# Mutating a nanobody against an SCP domain-containing protein

The target is an SCP domain-containing protein from the Terrabacteria group, and the sequence may cover just one domain of it.

Target sequence: MLALTNAARAQGQTCGTTTFPAVGALTYNAALEQAAQGHAADMAAKNYFSHTSQDGRDFSARITATGYKWYTIGENIAAGQTTPETVVAGWLKSEGHCRNIMNGSFKELGVGYAANASSSYRTYWVQDFGAR

Starting nanobody (VHH), numbered sequentially along the chain: QVQLQESGGGLVQAGGSLRLSCAASGRTSSIDTMGWFRQAPGKEREFVAAVDLYDDNIYNADSVKGRFTISRDNAKNTVSLQMNSLKPEDTAVYYCAAGSPFSTRLDRYKYWGQGTQVTVSS

Folding the sequences together gives this model.
Amino acid sequence: MLALTNAARAQGQTCGTTTFPAVGALTYNAALEQAAQGHAADMAAKNYFSHTSQDGRDFSARITATGYKWYTIGENIAAGQTTPETVVAGWLKSEGHCRNIMNGSFKELGVGYAANASSSYRTYWVQDFGAR
Amino acid sequence: QVQLQESGGGLVQAGGSLRLSCAASGRTSSIDTMGWFRQAPGKEREFVAAVDLYDDNIYNADSVKGRFTISRDNAKNTVSLQMNSLKPEDTAVYYCAAGSPFSTRLDRYKYWGQGTQVTVSS
């Protein structure tokens, strides 16, 4: 997902009706990945789809718990897609998700993926964006 | 460019509730987040809550978690803050703020309302 996200950021995108210019590449961050992977796994294991964990934490609490010292963050989630190409393409067609991907204030990315054949959506995908 | 207008402040007894609203007008495509800050007399302005205008991402300060609920109305240019179980220490001027992206930092919010007074009596 990082490479596909950076490929999208390297070109101009239209998110809804707003055109965003190309922006800089994101760098991998292990703390953001820990938060993203933890949430993907939780959604798959407990069969839900939400930015809010069932223990009541929002994504900012999940990211802060890793020790990531941020001044800005964002999160994209998706469920049901079977390939990273389809996930990123779908996010780019959604105005809010597209605006997160094209936001030049974000400098780092962590990604998460989980699958559970017994869950409603079977696959769960997370992007956690940040800057420190 | 973006104008923010607060409403709903006032005087309430401890344990009571108030609902604040903030309407944004102008070039609202330039903002992704709306939220609330507050400033008690002699204190610095502090973050209260924010919501992303394009998805359901919500963030609340620890001091108001479980008591205040931020929401956006069907028109994505309006946000509300439902304040329940109010305490005297919630007394402050409440400012609507708008910016991009989602942040707790004051300097990430370019646009500000004039503020609305909330007073909680014991």
């Amino acid at each position: 997902m990082l490479a596909l996200t950076n490929a999208a950021r390297a070109q101009g995108q239209t998110c809804g009706t707003t055109t965003f210019p190309a922006v800089g590449a994101l760098t991998y961050n292990a703390a953001l990945e820990q938060a993203a992977q933890g949430h993907a796994a939780d959604m798959a294991a407990k069969n839900y789809f939400s930015h809010t964990s069932q223990d009541g934490r929002d994504f900012s609490a999940r990211i802060t718990a890793t020790g990531y010292k941020w001044y800005t963050i964002g999160e994209n989630i998706a469920a049901g897609q079977t390939t990273p190409e389809t996930v990123v393409a779908g996010w780019l067609k959604s105005e809010g998700h597209c605006r997160n991907i094209m936001n030049g204030s974000f400098k780092e990315l962590g990604v998460g993926y989980a699958a559970n054949a017994s869950s409603s959506y079977r696959t769960y995908w997370v992007q956690d964006f940040g800057a420190r | 460019q973006v104008q923010l207008q607060e409403s709903g402040g006032g005087l309430v007894q401890a344990g009571g509730s108030l609902r604040l609203s903030c309407a944004a007008s102008g070039r609202t495509s330039s903002i992704d987040t709306m939220g609330w800050f507050r400033q008690a007399p002699g204190k610095e302005r502090e973050f209260v809550a924010a919501v992303d205008l394009y998805d359901d991402n919500i963030y609340n300060a620890d001091s108001v978690k479980g008591r205040f609920t931020i929401s956006r109305d069907n028109a994505k240019n309006t946000v509300s803050l439902q304040m329940n179980s109010l305490k005297p220490e919630d007394t402050a001027v409440y400012y609507c703020a708008a910016g991009s992206p989602f942040s707790t930092r004051l300097d990430r919010y370019k646009y500000w309302g004039q503020g609305t007074q909330v007073t909680v009596s014991s």

All structures and effects on binding are computed estimates, not measurements.

## 1. Ser29→Gly and Asn57→Glu

Mutating the starting binder with Ser29→Gly in CDR1 and Asn57→Glu in CDR2 is predicted to be severely damaging. Originally, Ser29 makes a backbone hydrogen bond to target Arg99, while Asn57 lies against target His51 and Phe59 and hydrogen-bonds to the histidine. The variant has no reliable placement on the target. A longer, charged glutamate may fit poorly here, or glycine may loosen CDR1. The starting design remains the parent, the best design so far, on which the next trial builds.

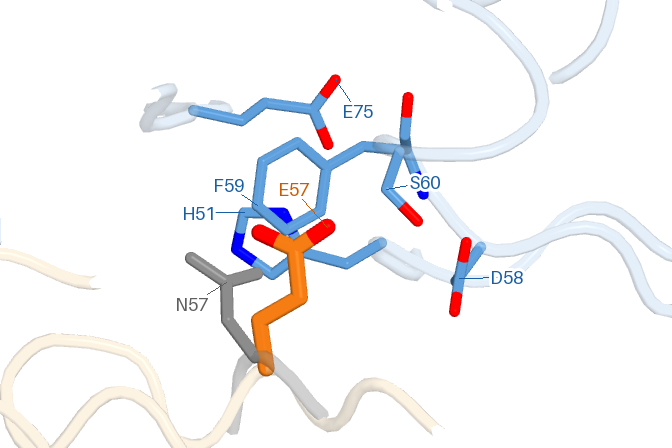
Asn57→Glu overlaid on the parent's pose, with the old side chain gray, the new one orange, and target His51, Asp58, Phe59, Ser60 and Glu75 blue. The close-ups each come from a single predicted structure, whose polar contacts are dashed; the discussion ignores those that don't recur across predictions.

## 2. Tyr54→Asp and Arg105→Leu

The pair Tyr54→Asp (CDR2) and Arg105→Leu (CDR3) is strongly disfavored by the calculation. The parent's Tyr54 covers a helical patch of target Glu95, Gly96 and Arg99, and its Arg105 rests against target Tyr71. No trustworthy complex emerges for the variant. Aspartate gives up the broad ring and could bring negative charge near target Glu95, though leucine may share the blame. The parent is unchanged.

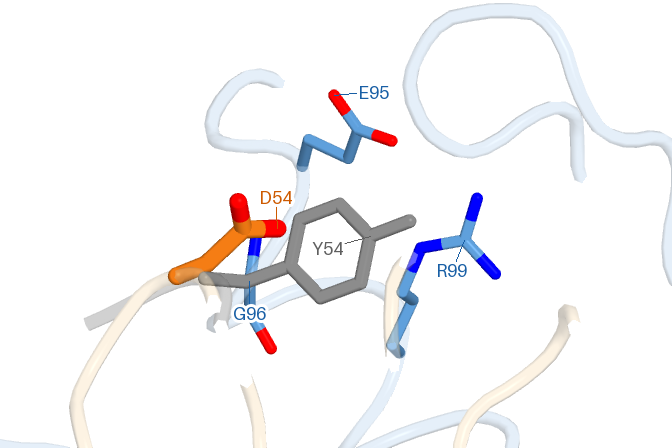
Tyr54→Asp beside target Glu95, Gly96 and Arg99.

## 3. Asp55→Leu and Ser100→Lys

Together, Asp55→Leu (CDR2) and Ser100→Lys (CDR3) are predicted to be highly advantageous. Asp55 only grazes target Glu75 and Asn100, whereas leucine settles against the target helix at Gly96 and His97. Hydrogen bonds also appear from binder Asn57 to target Asn100 and from the binder's framework Asn60 to target Asp58.

Leucine plausibly helps by covering the helix and removing a negative charge near target Glu75. Binder position 100 makes no persistent contact as either serine or lysine, but an indirect contribution cannot be excluded. Both mutations pass into the new parent.

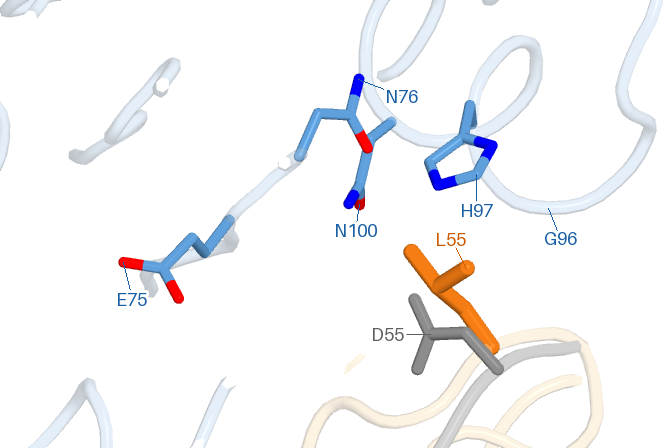
Asp55→Leu among target Glu75, Asn76, Gly96, His97 and Asn100.

## 4. Tyr54→Arg and Ser103→Lys

Combining Tyr54→Arg with Ser103→Lys is heavily disfavored by the calculation. In the parent, Tyr54 leans on target Glu95 and Arg99, and Ser103 in CDR3 hydrogen-bonds to the backbone of target Tyr71. The variant's position is uncertain. Arginine might be repelled by target Arg99, and lysine is probably too long to replace a hydroxyl so close to the target strand. Neither mutation is kept.

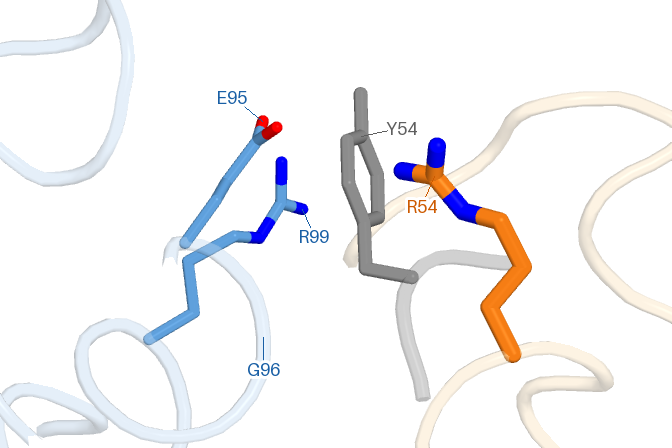
Tyr54→Arg with target Glu95, Gly96 and Arg99.

## 5. Leu55→Tyr and Arg108→Tyr

Leu55→Tyr with Arg108→Tyr is predicted to be very damaging. The parent's Leu55 sits against target Gly96 and His97, and its Arg108, in CDR3, hydrogen-bonds to target Ser105. The variant cannot be placed with confidence. A rigid aromatic ring may be too large for the space leucine occupies, although the effects of the tyrosines cannot be separated. The parent stands.

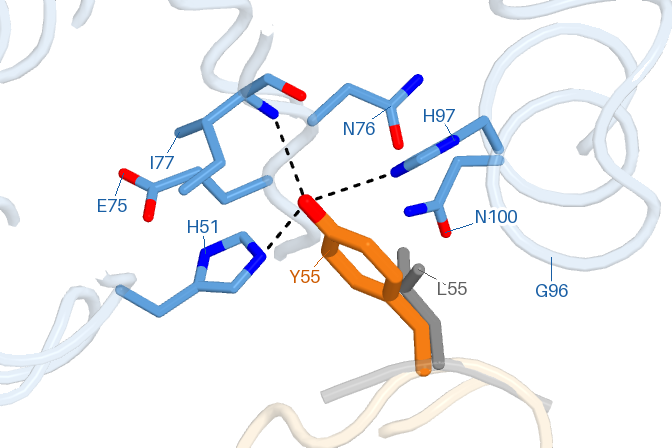
Leu55→Tyr amid target residues including His51, Glu75, Gly96, His97 and Asn100.

## 6. Leu55→Asp and Arg105→Asp

The calculation strongly disfavors Leu55→Asp paired with Arg105→Asp. These replace the side chains that meet the target helix at Gly96 and His97 and the target strand at Tyr71, and no dependable binding geometry results. Restoring Asp55 presumably gives back some of the gain of trial 3. At binder position 105, a short carboxylate is a poor substitute for arginine, which can lie along an aromatic ring. Both mutations are dropped.

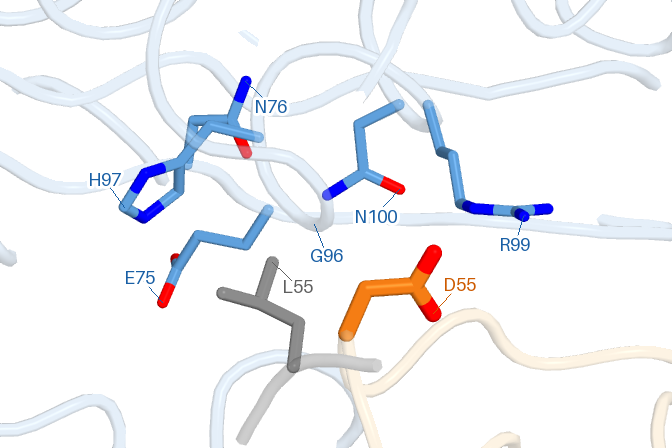
Leu55→Asp near target Glu75, Asn76, Gly96, His97, Arg99 and Asn100.

## 7. Asp56→Trp and Ser103→Lys

Introducing Asp56→Trp and Ser103→Lys is predicted to be severely damaging. The binder's Asp56, in CDR2, only brushes target His51, while its Ser103 bonds to the backbone of target Tyr71. The variant finds no convincing pose. Both trials containing Lys103 end this way, which casts suspicion on the lysine without clearing the bulky tryptophan. The parent is retained.

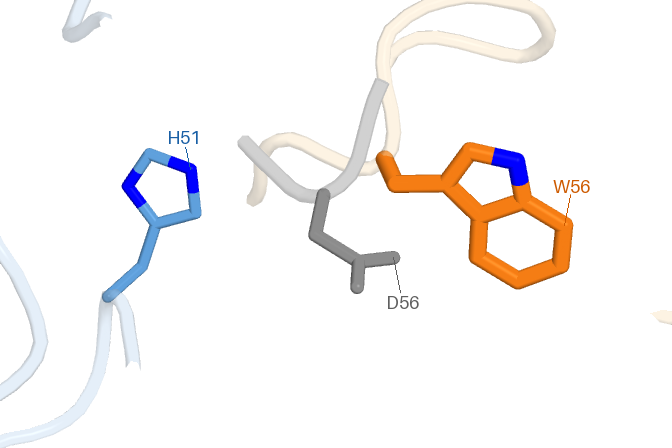
Asp56→Trp superimposed on the parent's pose, beside target His51.

## 8. Tyr59→Val and Phe102→Tyr

The variant carrying Tyr59→Val and Phe102→Tyr is disfavored by the calculation. In the parent's CDR2, Tyr59 touches target Phe59 and Ile73 and hydrogen-bonds to the Ile73 backbone. Valine instead meets target Phe59, Ser60 and Trp70. In CDR3, Tyr102 keeps the backbone hydrogen bond to target Thr72, but its packing moves from target Trp70 and Thr72 to Phe59 and Ile73. The binder positions partly exchange partners, apparently for a poorer fit, and the parent stays.

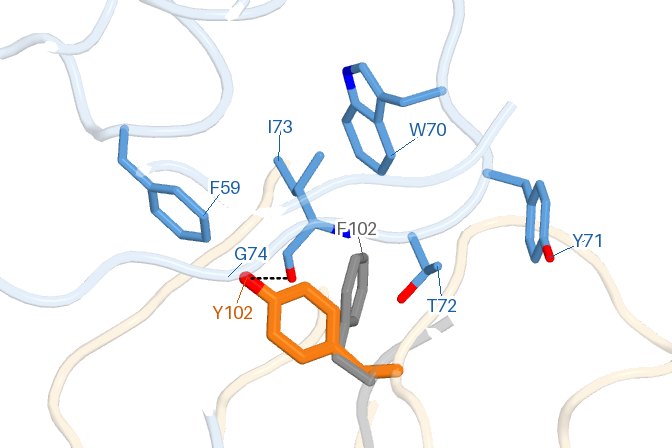
Phe102→Tyr with target Phe59 and Trp70 through Gly74.

## 9. Ile58→Pro and Ser103→Tyr

Ile58→Pro plus Ser103→Tyr is predicted to be highly damaging. The parent's Ile58 skims target Asp58, Phe59 and Ser60, and its Ser103 bonds to the target Tyr71 backbone. The modelled complex is too uncertain to read contacts from. Proline removes a backbone NH and could distort CDR2, while tyrosine could crowd the target strand. Neither goes forward.

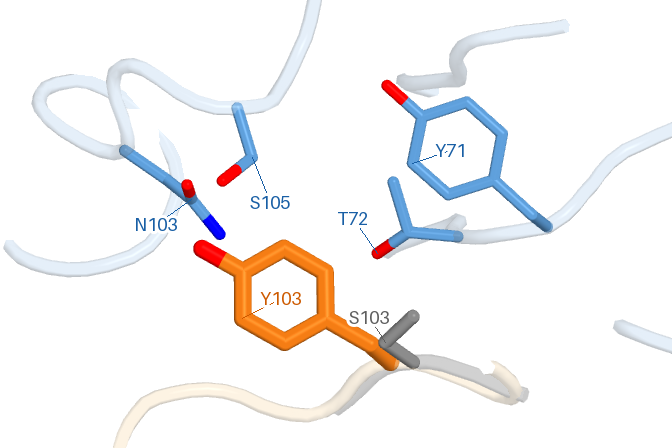
Ser103→Tyr overlaid on the parent's pose, with target Tyr71, Thr72, Asn103 and Ser105.

## 10. Tyr59→Phe and Arg108→Gly

The calculation disfavors the combination of Tyr59→Phe and Arg108→Gly. Lacking its hydroxyl, the binder's ring loses target Ile73 and lies against target Phe59 and Ser60. Glycine gives up the hydrogen bond to target Ser105.

Elsewhere, binder Asn57 loses its bonds to target Asn100 and the Glu75 backbone, and binder Asn60 loses its bond to target Asp58. Contacts of the starting design return, including binder Ser29 with target Arg99 and binder Asn57 with target His51. This suggests a slide back toward the earlier, less favored arrangement. The parent is kept.

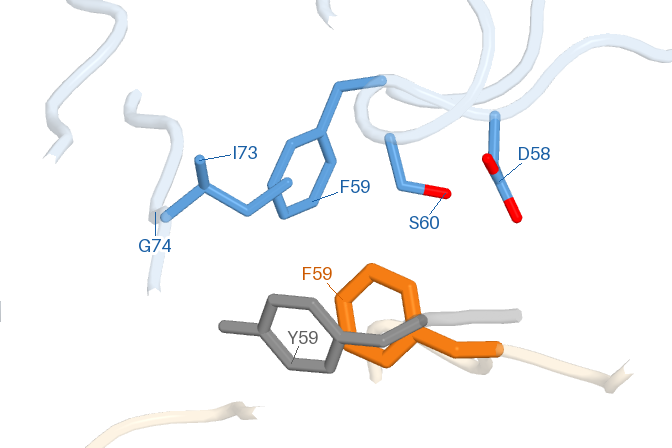
Binder Tyr59→Phe beside target Asp58, Phe59, Ser60, Ile73 and Gly74.

## 11. Asn57→Gly and Phe102→Asp

Making Asn57→Gly and Phe102→Asp together is predicted to be very damaging. The parent's Asn57 touches target Phe59 and hydrogen-bonds to target Asn100 and the Glu75 backbone, while its Phe102 nestles against target Trp70 and Thr72. No reliable pose is found. Glycine removes a polar side chain and aspartate puts charge into an aromatic contact, so either could be responsible. The variant is set aside.

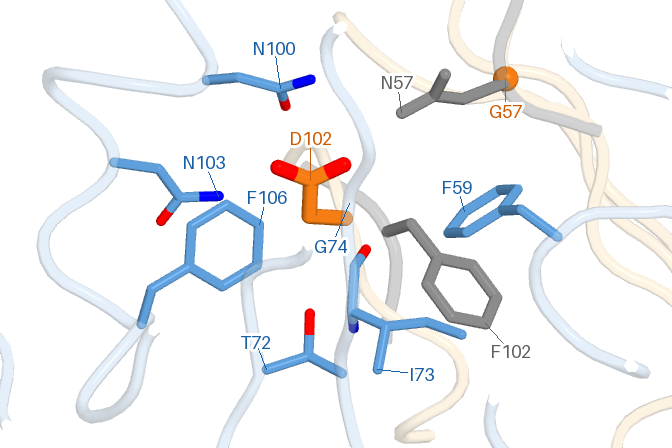
Asn57→Gly and Phe102→Asp laid over the parent's pose, with target residues including Phe59, Thr72, Ile73 and Asn100.

## 12. Tyr54→Val and Ser103→Asn

Tyr54→Val alongside Ser103→Asn is strongly disfavored by the calculation. The variant's placement is again unresolved. Valine probably cannot span target Glu95 and Arg99 as tyrosine does, and asparagine, though polar, may lack serine's geometry for bonding to the target Tyr71 backbone. The parent does not change.

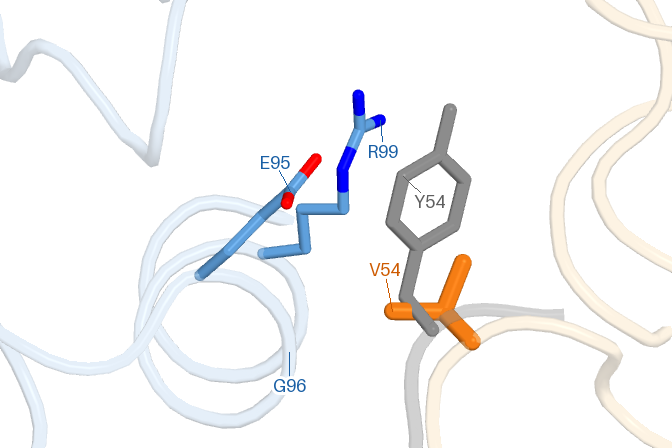
Tyr54→Val next to target Glu95, Gly96 and Arg99.

## 13. Asp56→His and Phe102→Tyr

The mutations Asp56→His and Phe102→Tyr are jointly predicted to be severely damaging. The binder shifts, and His56 makes no lasting contact. Tyr102 only skirts target Ser60, Trp70, Thr72 and Ile73, without the backbone bond to Thr72. Binder Asn57 also loses its bond to the target Glu75 backbone, and binder Tyr59 releases target Ile73. Since Tyr102 stays engaged in trial 8, its fit seems to depend on the accompanying mutation. The parent remains.

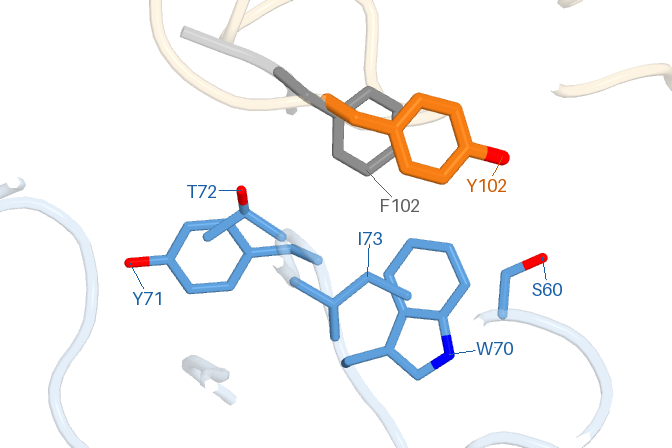
Phe102→Tyr with target Ser60 and Trp70 through Ile73.

## 14. Leu55→Glu and Asn57→Ala

The calculation heavily disfavors Leu55→Glu with Asn57→Ala. Glutamate lies against target His97 and hydrogen-bonds to its side chain and backbone, but no longer covers Gly96. Alanine still touches target Phe59 but cannot make asparagine's bonds. Binder Tyr59 loses target Ile73, and binder Asn60 loses its bond to target Asp58.

The new hydrogen bonds, and gains such as binder Pro101 against target Phe106, apparently fail to offset the disruption of CDR2. Returning negative charge near target Glu75 may add to the cost. Neither mutation is adopted.

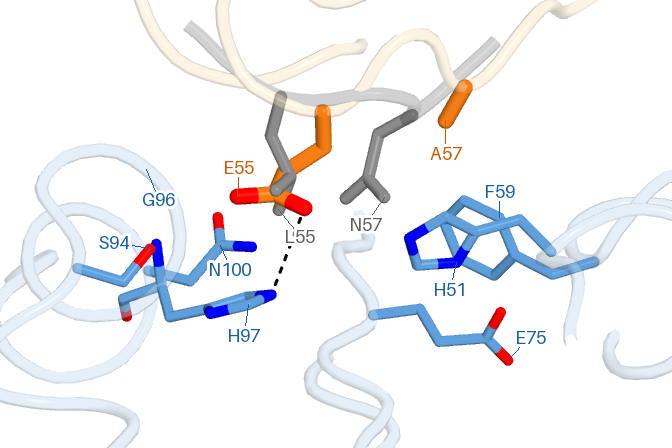
Leu55→Glu and Asn57→Ala among target residues including Phe59, Glu75, Gly96, His97 and Asn100.

## 15. Asp32→Thr and Ser103→Thr

Pairing Asp32→Thr with Ser103→Thr is predicted to be highly damaging. In CDR1, Asp32's salt bridge with target Arg99 dwindles to a glancing contact, while Thr103 preserves the bond to the target Tyr71 backbone. Binder Phe102 trades its packing against target Trp70 and Thr72 for Ile73, and binder Asn57 loses target Asn100, although binder Ile58 gains a backbone bond to target Ser60. The missing salt bridge is a likely cause, but the added methyl of Thr103 could also disturb its neighbor. The parent stands.

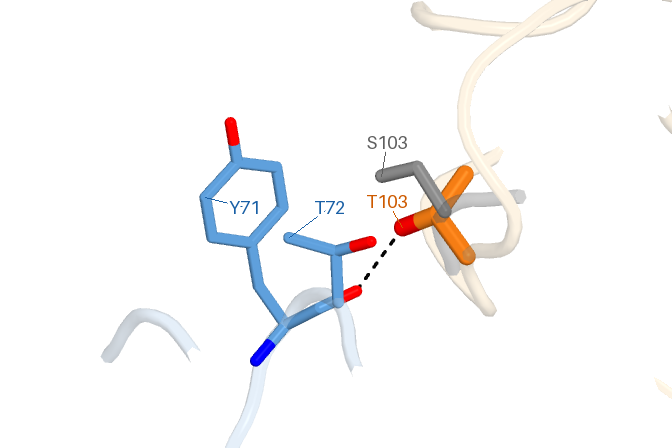
Ser103→Thr beside target Tyr71 and Thr72.

## 16. Ser29→Asp and Arg108→Lys

Ser29→Asp combined with Arg108→Lys is favored by the calculation. Binder position 29 has no stable contact before or after. Lys108 only brushes target Ser105, to which arginine makes a hydrogen bond, and binder Tyr59 loses its bond to the target Ile73 backbone. The contacts do not explain the gain, though they suggest that neither bond is essential. This variant becomes the parent.

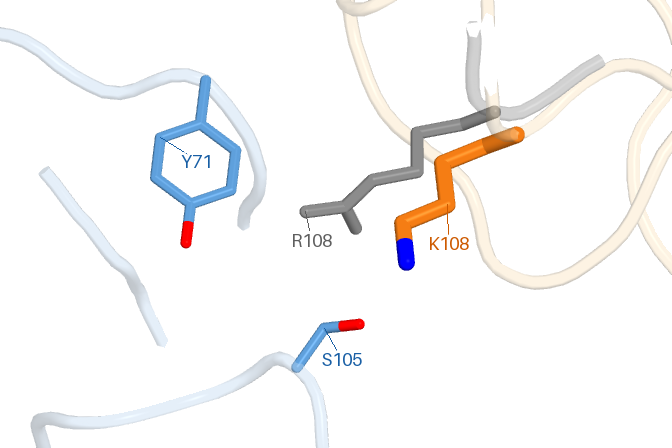
Arg108→Lys near target Tyr71 and Ser105.

## 17. Tyr54→Glu and Asp56→Tyr

On the new parent, Tyr54→Glu and Asp56→Tyr are predicted to be very damaging. The variant has no credible position on the target. Glutamate removes the ring that rests on target Glu95 and Arg99, a loss shared by every replacement of binder Tyr54. Tyr56 also replaces a small acidic group with a bulky one near target His51, which may contribute. Both are discarded.

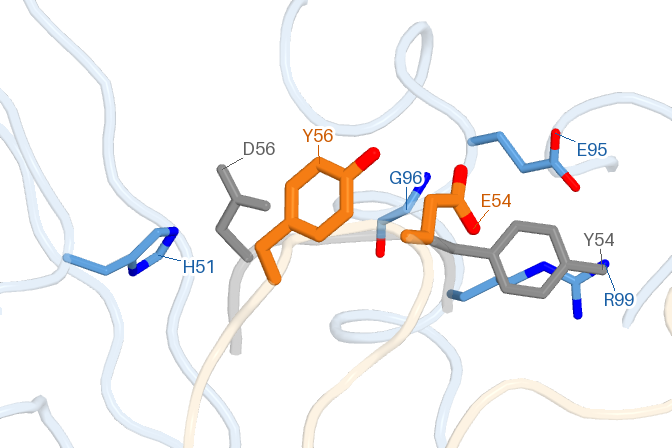
Tyr54→Glu and Asp56→Tyr with target His51, Glu95, Gly96 and Arg99.

## 18. Asp56→Tyr and Lys108→Met

Asp56→Tyr together with Lys108→Met is strongly disfavored by the calculation. Tyr56 finds no consistent partner, while methionine settles against target Tyr71 and binder Asp29 gains a backbone bond to target Arg99. However, binder Asn57 exchanges its bonds to target Asn100 and the Glu75 backbone for contact with His51, and binder Tyr59 leaves target Ile73. These CDR2 losses probably outweigh the gains. The parent is retained.

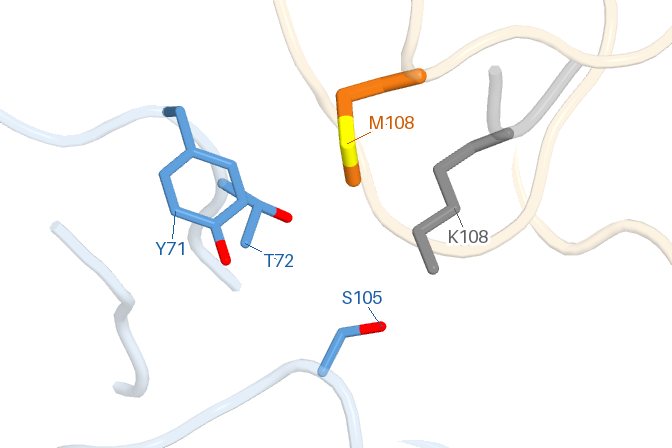
Lys108→Met beside target Tyr71, Thr72 and Ser105.

## The resulting design

The best design overall comes from trial 16 and carries Ser29→Asp, Asp55→Leu, Ser100→Lys and Arg108→Lys. The calculation strongly favors it over the start and models its interface with confidence.

Final sequence: QVQLQESGGGLVQAGGSLRLSCAASGRTDSIDTMGWFRQAPGKEREFVAAVDLYLDNIYNADSVKGRFTISRDNAKNTVSLQMNSLKPEDTAVYYCAAGKPFSTRLDKYKYWGQGTQVTVSS

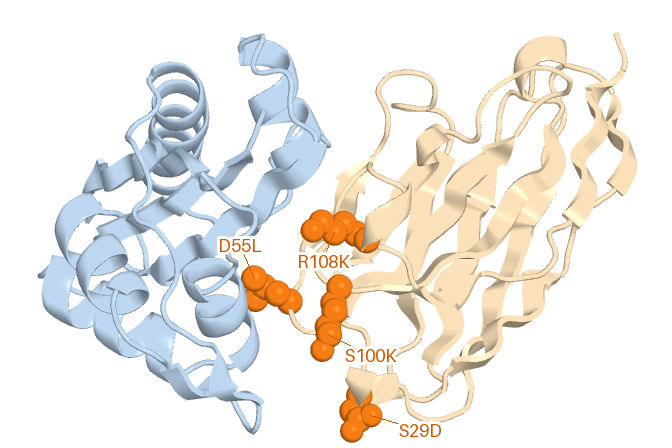
The whole final complex, with the target pale blue, the binder pale orange, and side chains that differ from the start as orange spheres.

## What this target wants from a binder

Every trial changes a pair of residues, so preferences at single positions are inferences.

At the target helix spanning Glu95 to Asn100, the predictions favor an acidic binder Asp32 opposite target Arg99, an aromatic Tyr54 across target Glu95 and Arg99, and a medium-sized nonpolar Leu55 on target Gly96 and His97. They also favor the amide of binder Asn57, bonded to target Asn100 and the Glu75 backbone. Nearby, the ring of binder Tyr59 meets target Phe59 and Ile73, and binder Asn60 bonds to target Asp58 and Ser60.

Along target Trp70 to Thr72, the predictions favor a close-fitting CDR3. Binder Phe102 supplies a nonpolar ring, Ser103 and Thr104 offer small hydroxyl side chains to the target Tyr71 backbone, and the long Arg105 lies against that tyrosine. Binder Pro101 adds contact with target Asn103. The favored Asp29, Lys100 and Lys108 make little direct contact, and their roles remain unclear.

The predictions disfavor variants that remove the ring at binder position 54, put acid or a large ring at 55, replace Asn57 or Phe102, enlarge Ser103, or lose the Asp32 salt bridge. Even the lightly engaged Asp56 deserves caution, as every pair placing an aromatic residue there fares much worse. Added contacts elsewhere repeatedly fail to make up for a disturbed CDR2, so the predictions favor keeping that loop's fit intact.